Scientist: The surface this minibinder covers is a patch of helix, strand and loop, part hydrophobic and part polar, on a Nudix hydrolase domain-containing protein from Streptomyces.

The target sequence is: MLTTINRSPIPITFHVLATTQTNHMLMVRGTREDGQEGWVLPHGQVPEGRDIILAAREAFLEATGCERTLSEVLAVTPTTDDEGTLNGLTYVLDGGVLPQLPSRDPRDGAGWVPMRELYEPPALYQYAIIAAGQRRRLPLLVNADRPESAFV

The 92-residue binder starts as: SSPSELLEEGLRKMKDKKSISKALDLMLKHFLKDDAKAIMEAFDKFLAEPTKENFEAVIQVAKDVYARHPEDDYVDNTFIFIQFAGFFVLAQ

This is the structural model for those sequences.
Amino acid sequence: MLTTINRSPIPITFHVLATTQTNHMLMVRGTREDGQEGWVLPHGQVPEGRDIILAAREAFLEATGCERTLSEVLAVTPTTDDEGTLNGLTYVLDGGVLPQLPSRDPRDGAGWVPMRELYEPPALYQYAIIAAGQRRRLPLLVNADRPESAFV
Amino acid sequence: SSPSELLEEGLRKMKDKKSISKALDLMLKHFLKDDAKAIMEAFDKFLAEPTKENFEAVIQVAKDVYARHPEDDYVDNTFIFIQFAGFFVLAQ
């Protein structure tokens, strides 16, 4: 009997930052980092072997009813367990800035939240919002190239 | 400049205490003099000594101004700038 040592792939997580020029953020109801219910960014985990941009677009559409090209990165953070071992990689993808608040509501469980109501948002959100305001974005690359999903 | 353009410009140019102070001063030109003075005095104290307590004092002054001007887009955009500028300074 051959024994193999398998290592689980590191989970890849995304969040989507989509805003308006009227200072609203598209958010969904969910569990905050402190364990309490509240508004969180649309997010998901990339299924093994899936293209991150397509996975994020599908999850974003399903969660909010909105469709955005998610080809640029506002922030990226490795995460670690209690012993300092890398156990995840999280991206905040740029959902862009709409010129005004859409007239049609997002799907149930999602909402355009005034940014002034975001008392003490998670640090990752704050870094991403600052990066977006500073127009600092990185292309999302796969194997050092822009994937075809970045263009659809 | 529109309120959203001032916010975007302020965030884009945010680099240090000097650039933050300049951006805030530009936004406050659209405020009543007494409101602008109250905010800038609180913010200058925060910049001189960046503590969570001093930042909370700025937030409270800004909230009071916002409550008096709830549909003023310049006030709204400036409040948002103050929140993120404060985070930026405290993270240094």

Colleague: All the structures and outcomes we discuss are model predictions, not experimental results. Each mutation is compared with the parent sequence, meaning the best design so far.

Scientist: The first round is L7->S, in binder helix 1, where the leucine only grazes target N23. How does that change binding?

Colleague: It erodes predicted binding, so the parent sequence stays. The variant has no reliable placement on the target. Leucine's slight contact hardly explains that, though a small polar serine may support the helix less well.

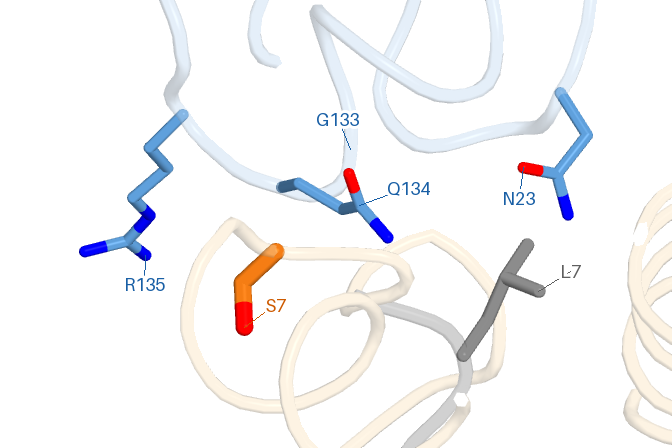
L7->S laid onto the parent's pose, with the old side chain gray, the new one orange, and target N23, G133, Q134 and R135 blue. Each close-up shows one of several predicted models, with close polar atoms joined by dashes; the text counts only contacts that most of the models share.

Scientist: Is L7->A, at that same leucine beside target N23, worse than the parent sequence?

Colleague: Yes, it is predicted to be worse, again without a dependable pose. Alanine suits helices, so the likelier problem with both replacements is lost hydrophobic bulk. L7 stays.

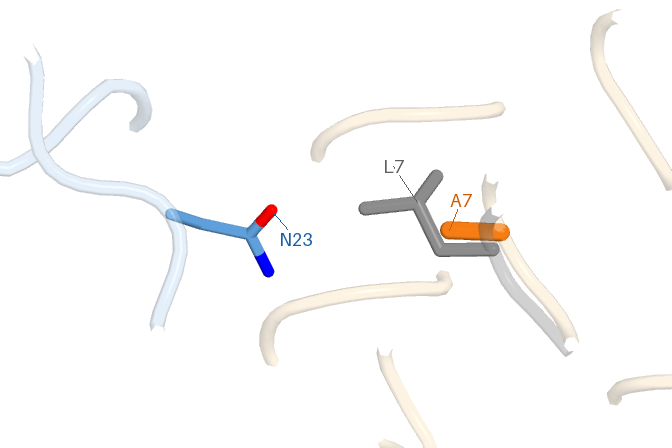
L7->A beside target N23.

Scientist: Q83, in binder helix 5, lightly brushes target M115, R116 and L118. Is binding better after Q83->D, or not?

Colleague: Not in the prediction. It's worse, and Q83 is kept. No clear bound arrangement emerges. Aspartate is shorter and charged, and may be costly to bury beside methionine and leucine, even with an arginine nearby.

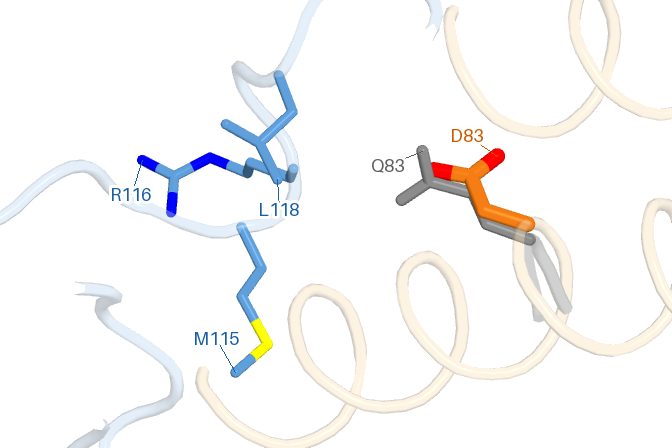
Q83->D with target M115, R116 and L118.

Scientist: Further along that helix, F87 rests against target A123, Q126, Y127 and I130. What does F87->W do?

Colleague: It boosts predicted binding and joins the parent sequence. The tryptophan lies against target P121 and Q126, and binder Q83 gains a hydrogen bond to the backbone of target M115. Meanwhile, binder R12 loses its packing against target Q134 and R135, as does binder F84 against target Q126. The broader ring probably seats helix 5 well enough to outweigh those losses.

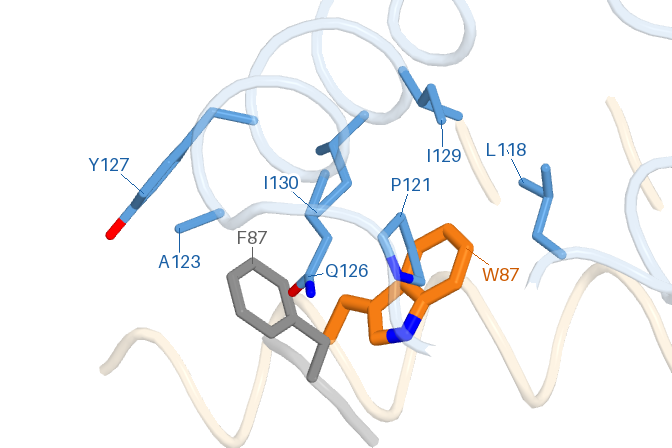
F87->W among target P121, A123, Q126, Y127 and I130.

Scientist: N77, also in binder helix 5, hydrogen-bonds to target N23. Is the N77->Q variant worse than the new parent?

Colleague: Yes, its computed binding is worse, so N77 remains. Glutamine still bonds to target N23, so the contacts don't explain the drop. Perhaps the longer side chain pays more to hold the same bond.

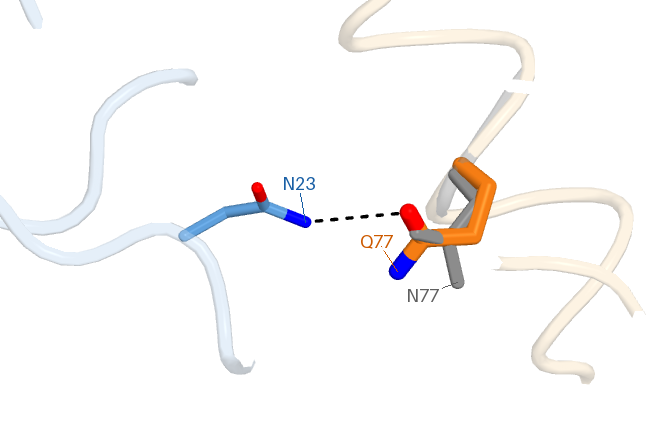
N77->Q next to target N23.

Scientist: Its neighbor D76 forms a salt bridge with target R116. Is binding better after D76->N, or not?

Colleague: No, it's expected to be worse, and D76 stays. The variant's position on the target is uncertain. Asparagine has nearly the same shape without the charge, which suggests that the charge matters.

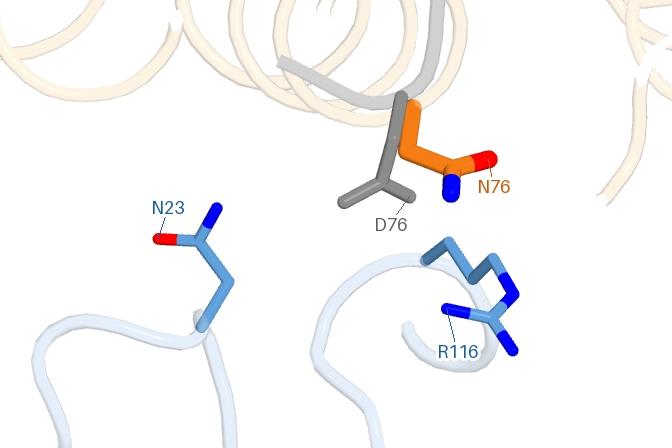
D76->N with target N23 and R116.

Scientist: Next is W87->N, replacing the binder ring that leans on target P121 and Q126. How does binding respond?

Colleague: Predicted binding falls sharply, and the mutation is dropped. There is no trustworthy pose to inspect, but a small polar amide presumably can't cover the surface that tryptophan does.

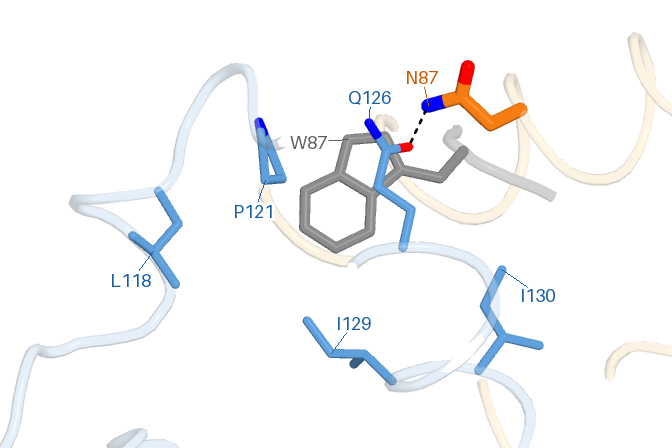
W87->N near target L118, P121, Q126, I129 and I130.

Scientist: And W87->L, at the same contact with target P121 and Q126? Is that worse than the parent sequence?

Colleague: Yes, far worse as modelled, with no settled placement. W87 is kept. Hydrophobicity alone seems insufficient: tryptophan outranks phenylalanine, leucine and asparagine, which points to a preference for a large, flat ring.

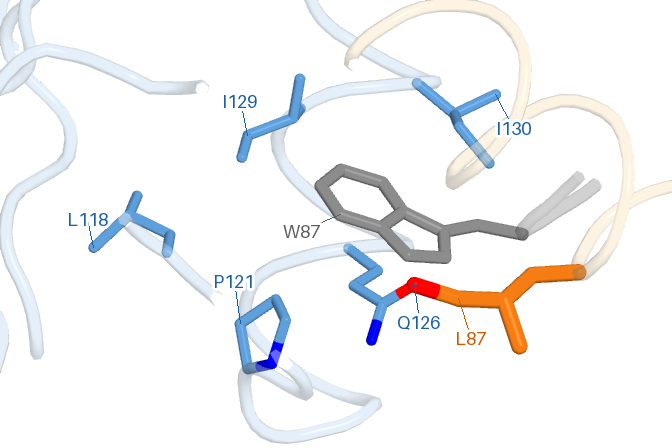
W87->L near target L118, P121, Q126, I129 and I130.

Scientist: I80, in binder helix 5, sits against target N23, M115 and R116. Is binding better after I80->V, or not?

Colleague: Better, yes, by prediction, and V80 is carried forward. Valine still touches target N23 and M115, though no longer R116, and binder D76 gains a hydrogen bond to target N23. Trimming a carbon may let the neighboring polar groups settle closer.

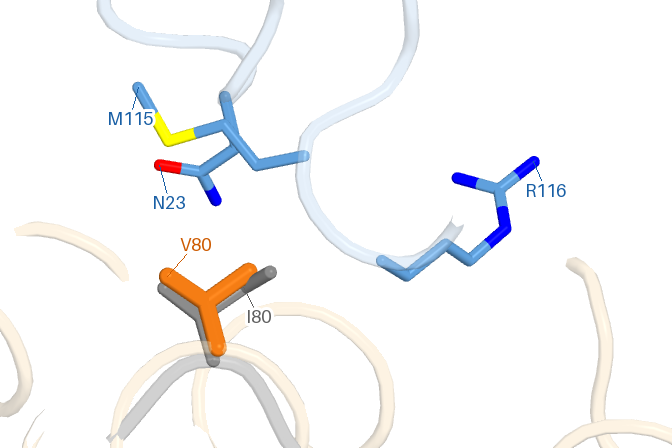
I80->V with target N23, M115 and R116.

Scientist: Beside it, binder F79 lies against target R116. What is the effect of F79->D?

Colleague: It severely erodes predicted binding, so F79 stays. An acid near arginine sounds attractive, yet no convincing complex results. The ring probably gives the arginine a broad face to rest on, while another acid could repel binder D76.

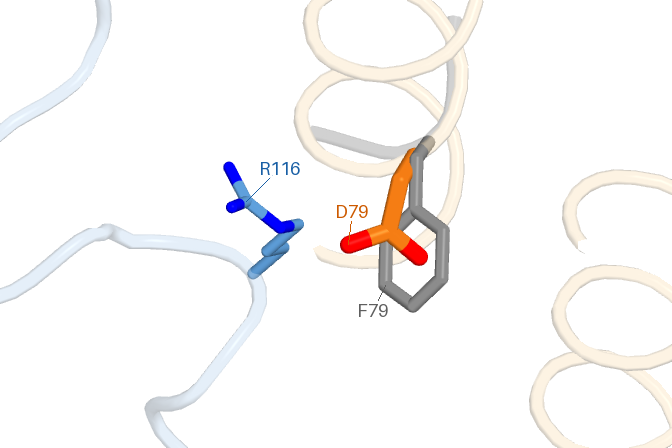
F79->D laid onto the parent's pose, with target R116.

Scientist: Back to binder N77 and its hydrogen bond to target N23. Is N77->L worse than the parent sequence?

Colleague: Yes, it is computed to be much worse, and it can't be placed with confidence. Leucine's side chain cannot make that bond. Together with the glutamine result, this suggests that both polarity and length count, and N77 stays.

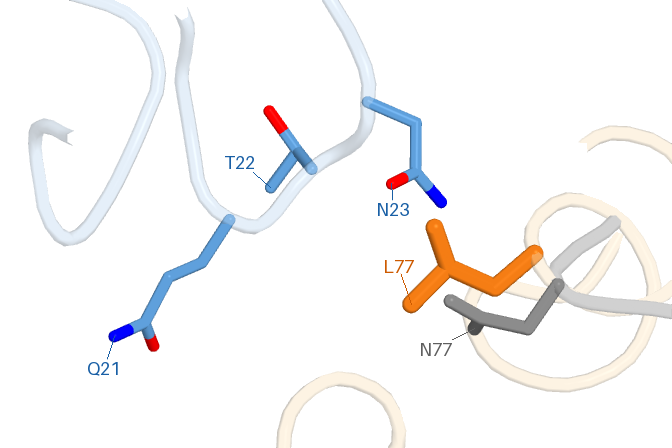
N77->L laid onto the parent's pose, with target Q21, T22 and N23.

Scientist: S4, early in binder helix 1, has no consistent contact with the target. Is binding better after S4->R, or not?

Colleague: Better, yes, by a large predicted margin, and R4 enters the parent sequence. The arginine lies along target Q21 and hydrogen-bonds to its backbone and to target N23. Binder F84 also gains packing against target I130. Arginine's length likely carries hydrogen-bond donors across a gap that serine can't span.

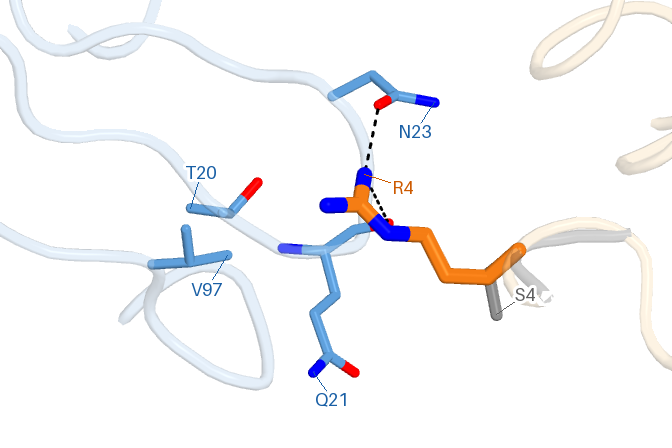
S4->R with target T20, Q21, N23 and V97.

Scientist: Binder D76 now has a hydrogen bond to target N23 as well as its salt bridge with target R116. How does D76->H change binding?

Colleague: It greatly weakens modelled binding and leaves the pose unresolved, so D76 is retained. Histidine is bulkier and, like asparagine, lacks the negative charge. Both results fit a need for a compact acid here.

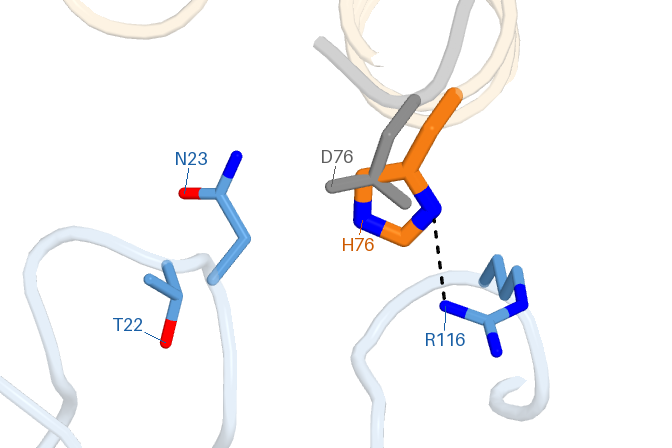
D76->H with target T22, N23 and R116.

Scientist: L11, in binder helix 1, nestles against target G133 and has a backbone hydrogen bond to target Q134. Is L11->H worse than the parent sequence?

Colleague: Yes, far worse in the prediction, and L11 stays. Histidine keeps those contacts, and binder V80 even picks up packing against target M115, so the contacts don't account for it. Possibly a polar ring is harder to bury against glycine than leucine is.

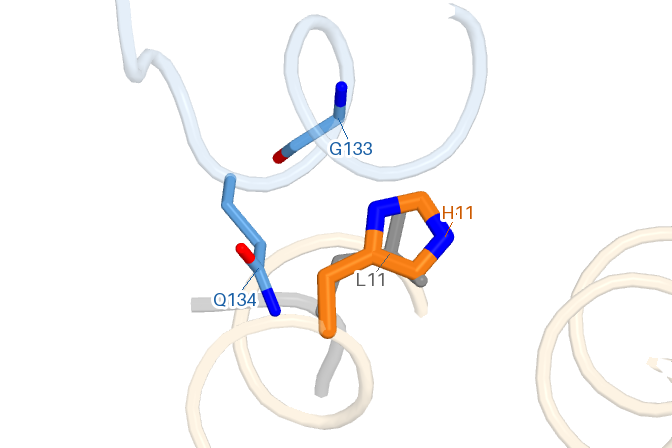
L11->H beside target G133 and Q134.

Scientist: The next residue, binder R12, sits close to another positive charge, target R135. Is binding better after R12->L, or not?

Colleague: Better, yes, as computed, and L12 is carried forward. Leucine fits against target Q134 and R135. It probably helps by removing the repulsion and offering a nonpolar surface to the carbon stretches of those side chains.

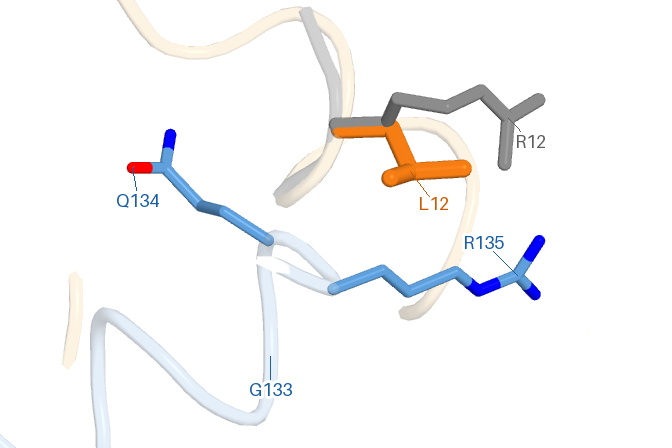
R12->L with target G133, Q134 and R135.

Scientist: In binder helix 5, F84 contacts target M115, I129 and I130. What does F84->I do to binding?

Colleague: It boosts predicted binding, and I84 is adopted. Isoleucine keeps target I129 and I130 but gives up M115. That alone doesn't explain a gain, though a smaller, branched side chain may fit more comfortably against the target's isoleucines.

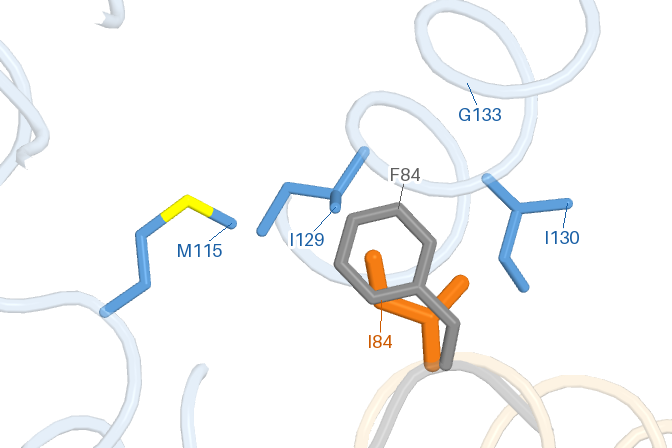
F84->I among target M115, I129, I130 and G133.

Scientist: Which design ranks best overall?

Colleague: The one carrying S4->R/R12->L/I80->V/F84->I/F87->W. It is predicted to bind far better than the start, with a confidently modelled interface.

Its sequence is: SSPRELLEEGLLKMKDKKSISKALDLMLKHFLKDDAKAIMEAFDKFLAEPTKENFEAVIQVAKDVYARHPEDDYVDNTFVFIQIAGWFVLAQ

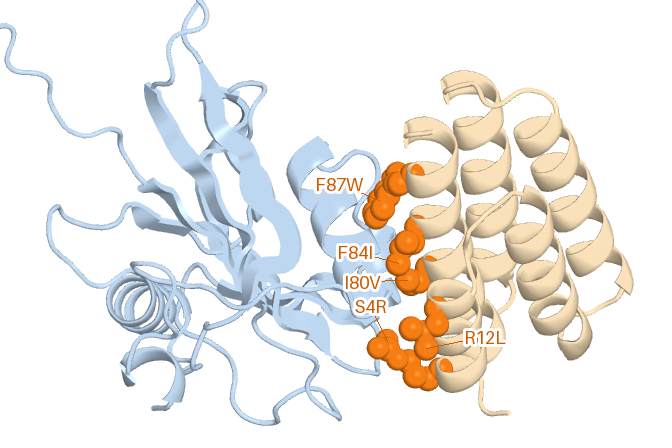
The whole final complex, with the target pale blue, the binder pale orange, and side chains that differ from the start as orange spheres.

Scientist: So what does this target want from a binder?

Colleague: The predictions favor carefully sized hydrophobic side chains along binder helix 5. That means a broad aromatic at 87 against target P121, Q126 and I129, and compact branched residues at 80 and 84, with valine against target N23 and M115 and isoleucine against target I129 and I130.

Around these, they favor specific partners. Target R116 takes an acid at binder 76 and a ring at 79, with binder Y66 also in contact. Target N23 hydrogen-bonds with binder D76, N77 and the long arginine at 4, while binder Q83 reaches the backbone of target M115 and L118. In binder helix 1, leucines are preferred at 7, 11 and 12. The latter pair covers target G133 through R135, where binder E8 adds a salt bridge.

On the binder, the predictions argue against shrinking 7 or 87, removing the charge at 76, and placing aspartate at 79 or 83. They also disfavor a longer or nonpolar residue at 77, histidine at 11, and a positive charge at 12 facing target R135.